# An antibody Fv against a helix and strand surface of a recombinase

The binder covered a surface made of one helix, the loop leading into it, and the neighbouring strands with their adjoining loops. Small alanines and polar residues lined the helix, while the strands offered a mixture of aliphatic and charged side chains. The target was a recombinase family protein from Erythrobacteraceae, possibly a single domain of it.

Target sequence: MTKAFEYVRCSSNSQSTAASIATQNDAIARAAASCGVHLQRVFADIGPTGSSQSELEHLVKAAESGGVSAIVVANKTRLSRSIAELRRLEERFSAAGIEIIDAEG

Starting antibody Fv: VH: QVQLVESGPALVKPTQTLTLTCSFSGFLLAGLLIGISWIRQPPGKALEWLALIGYKEPDKYSSSLKTRLTISKDTSKSQVVLTMTNMDPVDTATYYCARGLFIYSLGIDAFDLWGRGTLVTVSS VL: QPVLTQPPSASGTPGQRVTISCSGSSSIIGSYYISWYQQVPGTAPKLLIYGNNLRFSGVPDRFSGSKSATSASLAISGLQSEDEADYYCAAWGGSLGDVAVFGGGTKLTVL

Predicted starting complex, target first:
Amino acid sequence: MTKAFEYVRCSSNSQSTAASIATQNDAIARAAASCGVHLQRVFADIGPTGSSQSELEHLVKAAESGGVSAIVVANKTRLSRSIAELRRLEERFSAAGIEIIDAEG
Amino acid sequence: QVQLVESGPALVKPTQTLTLTCSFSGFLLAGLLIGISWIRQPPGKALEWLALIGYKEPDKYSSSLKTRLTISKDTSKSQVVLTMTNMDPVDTATYYCARGLFIYSLGIDAFDLWGRGTLVTVSS
Amino acid sequence: QPVLTQPPSASGTPGQRVTISCSGSSSIIGSYYISWYQQVPGTAPKLLIYGNNLRFSGVPDRFSGSKSATSASLAISGLQSEDEADYYCAAWGGSLGDVAVFGGGTKLTVL
């Protein structure tokens, strides 16, 4: 229960990317401290949701292999803006015993 | 609001040990993308990186100064401390603490937030 | 001696374009991302450019960065008097230093 992965994503590589990632990391760090979870690894993507999110796929596979019980994100839209895709991802994590911690939600 | 504040200013004598504290607020030194560095600048000269401390990564030190430097943190107080031994007049400089955001795979390797700096004078 | 070399000074007139170079060994410039910092005298440095060519939040679009195999450049178009400052390039994770190596700095004077 105490180990988690961090995921951050910015939809484009632009002048706001570093600031956006720093803000997401701070929200994630606060949530991790509040929930008593220990961040083990960060996965980071640039690009719109629905495009290639190779680091998200690496995260999902690594989490399914065990060793973590949570994923921490600034908010769930960082995983997907598609309601259908987010539901499928939530079901996949739930099946593996992995909680999604939404730092803003 | 996000900020970093260095202790000081300081006056030390040659051979003494310098201790500087960076107090930060508005963010946590946690998560795997952020570190706090010390960087110094002698009067009229270039910036020189000294040390880095992060969440879980090993501390890092300038290869030329590593035998004189120790960096540590107290996360409950939101502080990072630099200790530098055997001070010499050539170490007179403004010392900055700075937040680094480090994601090599995304090209985000930069110091995005700096303290205002603190003057350290080493004189006999 | 793995260093990033910058011209010690540069100058331009208002409205013109000025380029500041940052050169080093191919093992440093070719292998690492470059960032650029502005330092107005008496103040702390501020991040301008990261990732070779990405402007940090709030930086005017007249600042731009680029990189080739052995050098990086900061360009300032539409030069303004407030651009008078010192400018530093930096590389992350040099082969001998682990986190950052700064260039020697360039003093830009606006004539």

All structures and outcomes here were computed, and none was measured in an assay. Residues are numbered sequentially along each chain, not by an antibody convention.

At the start, heavy-chain CDR-H1 lay across the target's helix and strands, while CDR-H3 and the light chain met the helix near target A18. Each mutant was compared with the parent sequence, meaning the best design up to that point.

## Heavy-chain I34V

The I34V replacement in CDR-H1 was predicted to bind worse. The isoleucine had only grazed target N25, yet with valine, one carbon smaller, the complex could not be modelled reliably. So marginal a contact did not explain the loss.

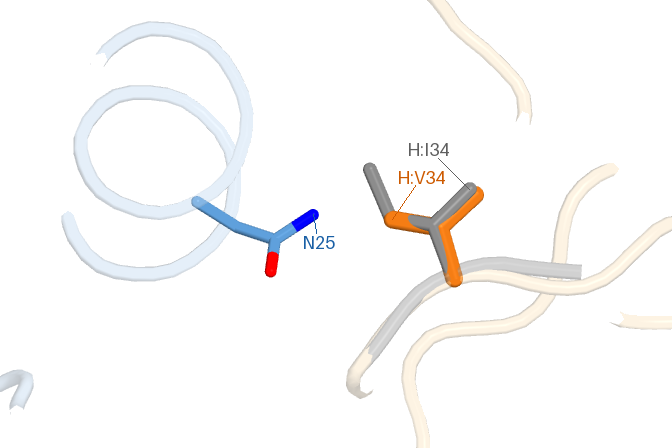
Heavy-chain I34V beside target N25, with the old side chain gray, the new one orange and target residues blue. Each close-up shows one of several predicted models, with close polar atoms joined by dashes; the text goes by what most predictions agree on, which may be fewer bonds.

## Heavy-chain L32A

L32A was a large predicted loss. This CDR-H1 leucine had rested against target L39, R41 and V42 while its backbone hydrogen-bonded to target E6. The mutant had no dependable placement on the target. Alanine retains the backbone groups, so the missing leucine side chain was the likely cause.

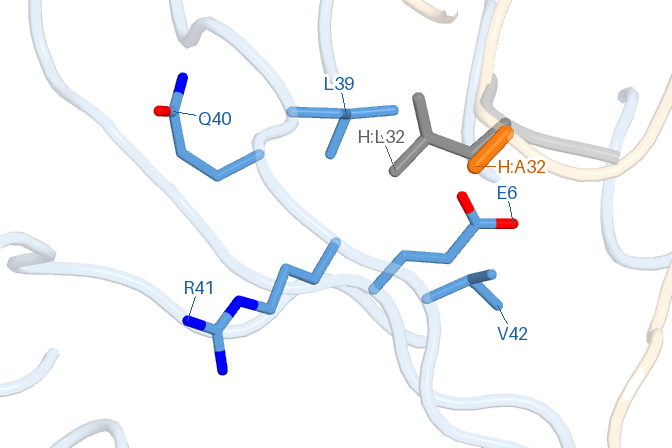
Heavy-chain L32A with target E6, L39, R41 and V42.

## Heavy-chain D112E

D112E in CDR-H3 ranked better and became the parent sequence. The aspartate had brushed target A22, and the glutamate made no consistent target contact. However, heavy-chain R99 gained a salt bridge to target D26. The longer acid may have acted indirectly, helping the arginine to face the helix.

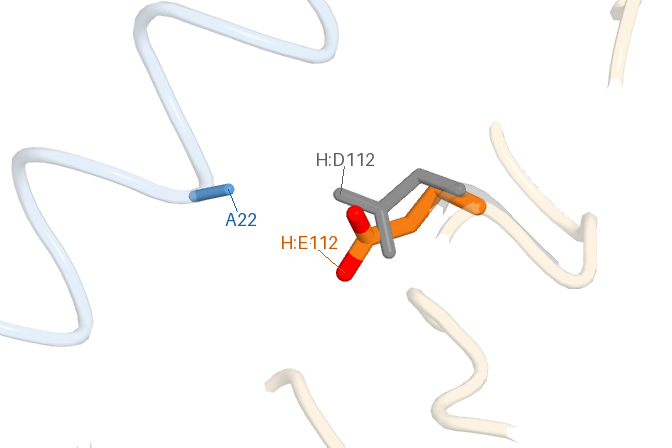
Heavy-chain D112E near target A22.

## Heavy-chain L28M and L32I

Together, L28M and L32I were predicted to bind far more weakly. Heavy-chain L28 had lain against target A29 and R30. L32 had held its strand contacts, with backbone hydrogen bonds to target E6 and N25. The mutant's binding mode was uncertain. Both replacements remained hydrophobic, which suggested that shape mattered, although their effects could not be separated.

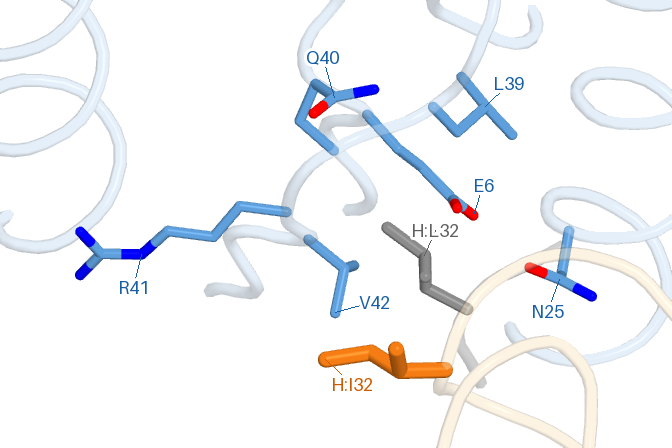
Heavy-chain L32I with target E6, N25, L39, R41 and V42.

## Heavy-chain I34L and light-chain Y50S

The mutant combining heavy-chain I34L and light-chain Y50S ranked far worse. I34 had been at the fringe of target N25 and D26. Y50, a framework residue, had covered target A18 and hydrogen-bonded to the backbone of target S14 and A18. No trustworthy complex emerged. Serine keeps a hydroxyl but lacks the ring's reach and surface, a plausible cause, though I34L may also have contributed.

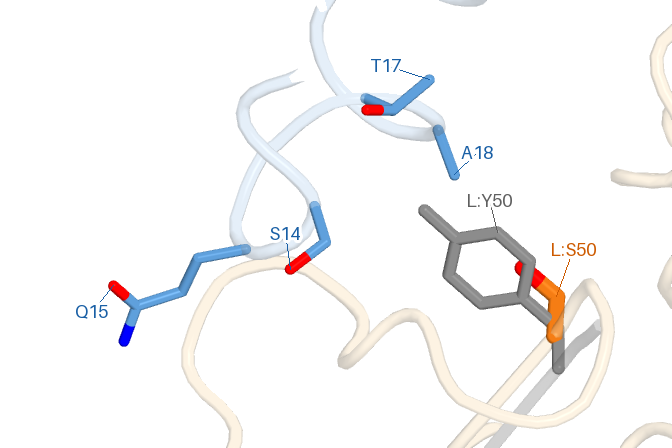
Light-chain Y50S with target S14, Q15, T17 and A18.

## Heavy-chain A30Q and light-chain F56Y

Heavy-chain A30Q with light-chain F56Y gave a predicted gain, and both were carried forward. The glutamine only skimmed target A29 and L39, as the alanine had. In CDR-L2, the tyrosine kept the phenylalanine's contact with target A18 and extended it to A19.

Heavy-chain I34 also settled against target N25, heavy-chain I108 met target I21, and light-chain Y50 gained a hydrogen bond to the backbone of target T17. The Fv appeared to sit more closely on the helix, but neither replacement could be credited alone.

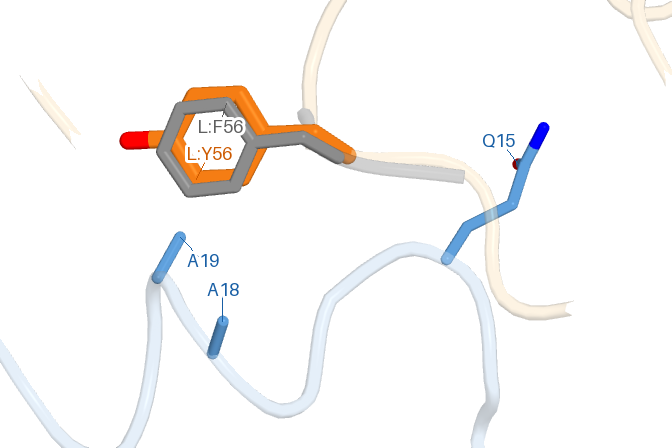
Light-chain F56Y with target Q15, A18 and A19.

## Heavy-chain L32N and Y55R

L32N paired with Y55R made a much poorer predicted binder. Both the leucine and the CDR-H2 tyrosine had leaned on target L39, and the mutant could not be positioned with confidence. An amide and a charged group were probably poor partners for that hydrophobic side chain. The result agreed with a need for leucine at heavy-chain position 32, without isolating it.

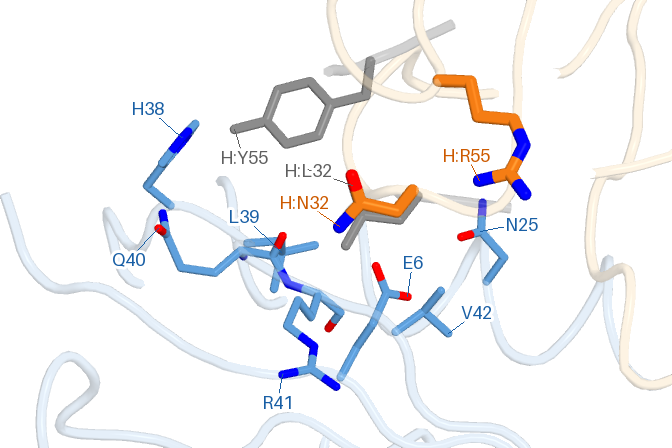
Heavy-chain L32N and Y55R with target E6, N25, L39, R41 and V42.

## Heavy-chain L28M and K56T

L28M with K56T ranked worse. The methionine met target R30 and A33, where the leucine had met A29 and R30. In CDR-H2, the threonine gave up the lysine's contact with target Q40 and only grazed H38.

Heavy-chain Y55 gained contact with target H38, and light-chain L54 with target N13, but heavy-chain I34 and I108 lost their packing against target N25 and I21. Either replacement could have loosened the fit along the helix.

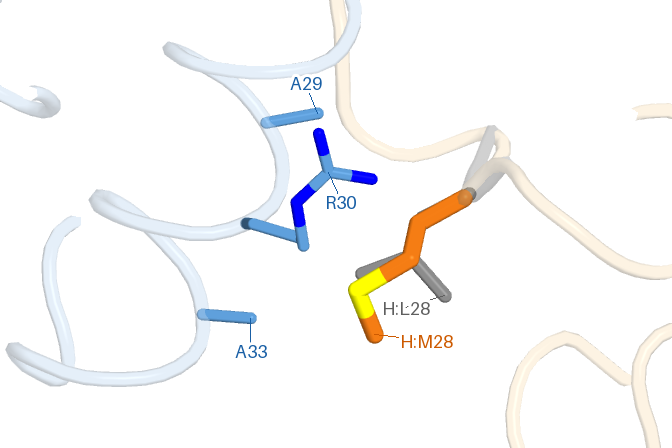
Heavy-chain L28M with target A29, R30 and A33.

## Heavy-chain L28P

L28P was predicted to bind far worse. Proline still touched target A29 and R30, and heavy-chain G26 even gained a backbone hydrogen bond to R30, so the contacts did not account for the result. The rigid ring may have strained CDR-H1 or covered the helix less well than leucine.

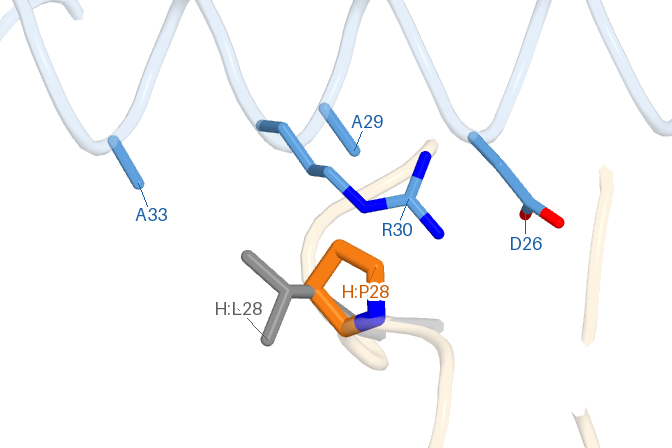
Heavy-chain L28P with target D26, A29, R30 and A33.

## Heavy-chain I34V

In the current parent sequence, I34V was predicted to bind more tightly, and it was kept. The isoleucine had been nestled against target N25, whereas valine made only glancing contact with N25 and D26. Heavy-chain I108 gained contact with target A18, so the smaller residue may have let CDR-H3 settle.

The same replacement had ranked worse in the starting design. Its effect evidently depended on the background, which now included heavy-chain D112E and A30Q and light-chain F56Y.

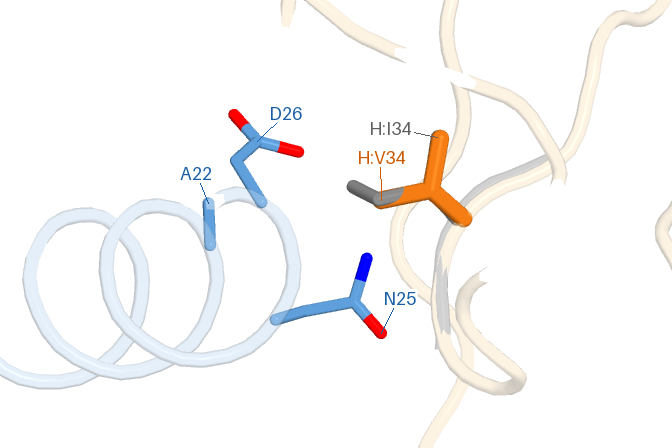
Heavy-chain I34V with target A22, N25 and D26.

## Heavy-chain L28R

L28R produced a large predicted loss. The arginine touched target A29 and A33 but lost the leucine's contact with R30. Repulsion between the two arginines was possible, but uncharged replacements here had also appeared in poorer mutants. A specific fit of leucine against the helix was the broader inference.

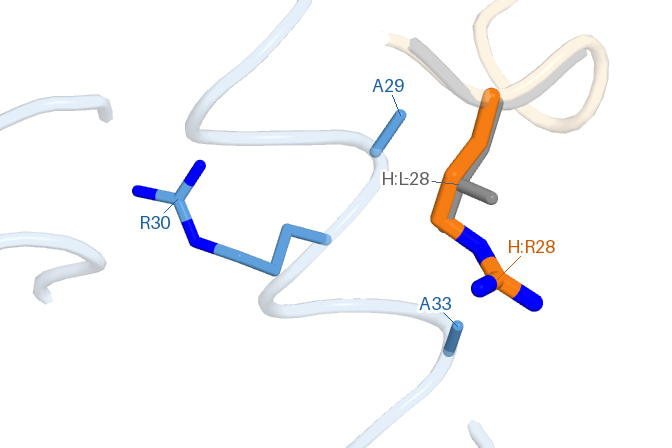
Heavy-chain L28R with target A29, R30 and A33.

## Heavy-chain K56I and L106D

K56I with L106D was a better predicted binder and became the parent sequence. Isoleucine kept the lysine's contact with target Q40. In CDR-H3, the leucine had lain against target A44 and I46, while the aspartate found no lasting partner.

Contacts shifted elsewhere. Heavy-chain L33 reached target I21, heavy-chain I103 met target A18, and heavy-chain Y104 hydrogen-bonded to target N13. Packing was lost between heavy-chain L32, Y55 and I108 and target E6, L39 and A18, respectively. An aspartate favoring solvent may have rearranged CDR-H3 usefully, although K56I could also have supplied the gain.

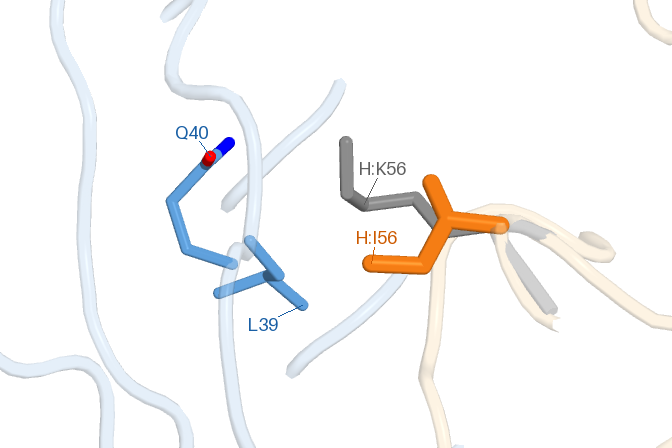
Heavy-chain K56I with target L39 and Q40.

## Heavy-chain L101R and I103L

L101R and I103L together ranked far worse. In CDR-H3, L101 had covered target A18 and A22, with I103 also against A18. The mutant yielded no reliable arrangement of the complex. These alanines offer nothing to compensate a charge, so a bulky arginine probably fitted badly, but the change in branching at position 103 could not be excluded.

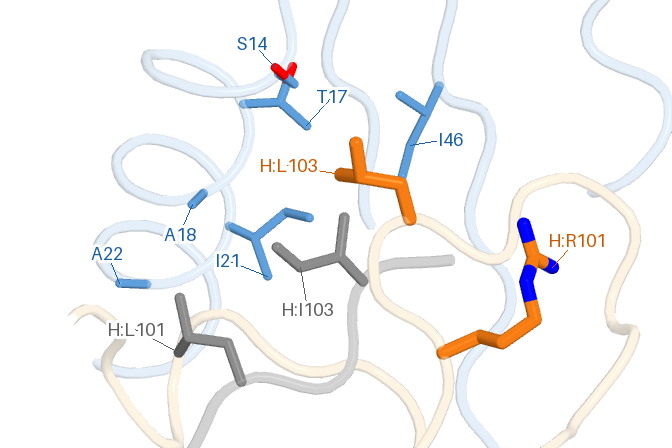
Heavy-chain L101R and I103L with target T17, A18, I21 and A22.

## Heavy-chain Y104L

Y104L was predicted to bind more weakly. The tyrosine had contacted target N13 and I46 and hydrogen-bonded to N13, whereas leucine held no persistent contact. Heavy-chain L33 also lost target I21, and light-chain Y50 lost its hydrogen bond to the backbone of target Q15. Spanning this partly polar site seemed to require a long ring with a polar tip.

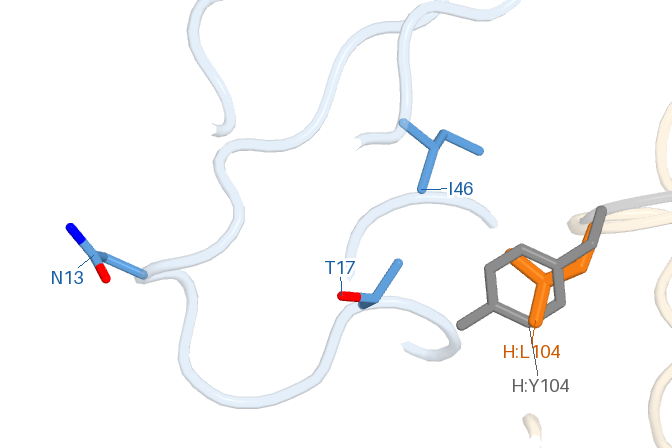
Heavy-chain Y104L with target N13, T17 and I46.

## Heavy-chain L101F and E112D

L101F with E112D was a much poorer predicted binder. L101 had sat over target A18 and A22, E112 had just reached A22, and the mutant's position on the target was left uncertain. Phenylalanine, like arginine, may have been too bulky for the alanine patch. However, E112D also undid an earlier predicted gain, so the cause remained ambiguous.

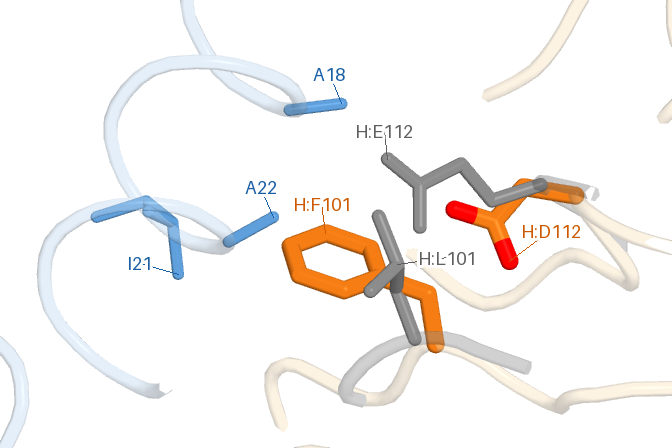
Heavy-chain L101F and E112D with target A18, I21 and A22.

## Light-chain Y50Q

Y50Q ranked worse. The tyrosine had lain against target T17 and A18 and hydrogen-bonded to the backbone of S14, Q15, T17 and A18. Glutamine retained only the contact with A18. Heavy-chain L33 and Y104 and light-chain L54 also lost packing against target I21, N13 and S14, respectively. As with serine, polarity alone apparently could not replace a ring that positioned its hydroxyl at the start of the helix.

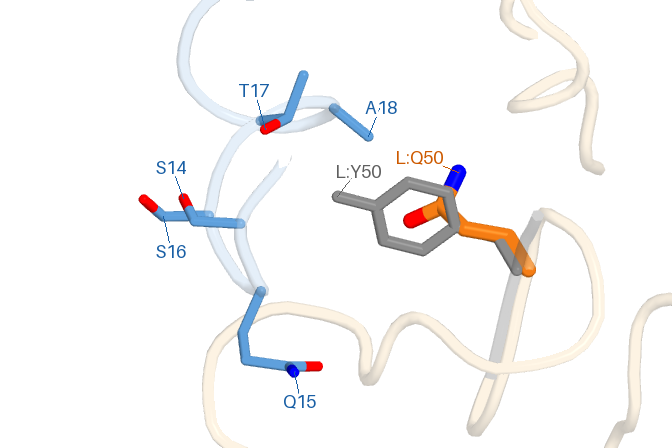
Light-chain Y50Q with target S14, Q15, T17 and A18.

## The resulting design

The best design carried heavy-chain A30Q, I34V, K56I, L106D and D112E, together with light-chain F56Y. It ranked far better than the starting Fv, and its interface was modelled with confidence.

Final sequence: VH: QVQLVESGPALVKPTQTLTLTCSFSGFLLQGLLVGISWIRQPPGKALEWLALIGYIEPDKYSSSLKTRLTISKDTSKSQVVLTMTNMDPVDTATYYCARGLFIYSDGIDAFELWGRGTLVTVSS VL: QPVLTQPPSASGTPGQRVTISCSGSSSIIGSYYISWYQQVPGTAPKLLIYGNNLRYSGVPDRFSGSKSATSASLAISGLQSEDEADYYCAAWGGSLGDVAVFGGGTKLTVL

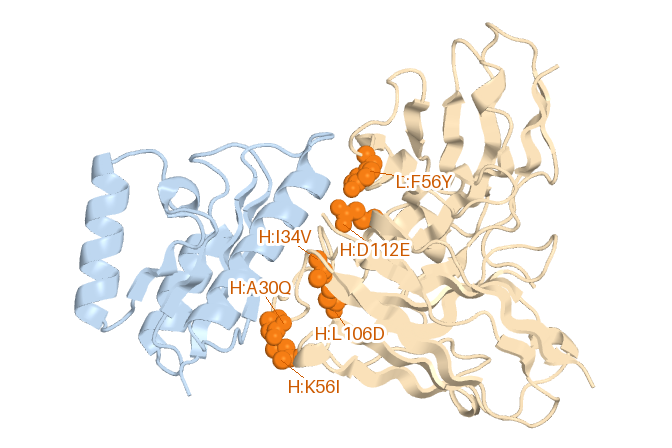
The final complex, with the target pale blue, the binder pale orange and side chains that differ from the start as orange spheres.

## What the predictions favored at this surface

In CDR-H1, the predictions favored leucine at heavy-chain position 32, against target L39, R41 and V42, and at position 28, against target A29 and R30. Heavy-chain L33, which was never replaced, bridged the target's helix and strands.

Around target A18 and A22, the preferred design had aliphatic heavy-chain L101 and I103, with light-chain Y56 alongside. The target's loop and the start of its helix favored tyrosine at heavy-chain position 104 and light-chain position 50, each combining packing with hydrogen bonding. Glutamate at heavy-chain position 112 was favored, possibly because it supported the salt bridge from heavy-chain R99 to target D26. Valine at heavy-chain position 34 helped only in the later background.

The predictions argued most clearly against alanine at heavy-chain position 32, proline or arginine at position 28, and replacing the tyrosine at heavy-chain position 104 or light-chain position 50. Paired replacements also cautioned against methionine at heavy-chain position 28, isoleucine or asparagine at position 32, and bulky or charged residues over the target's helical alanines.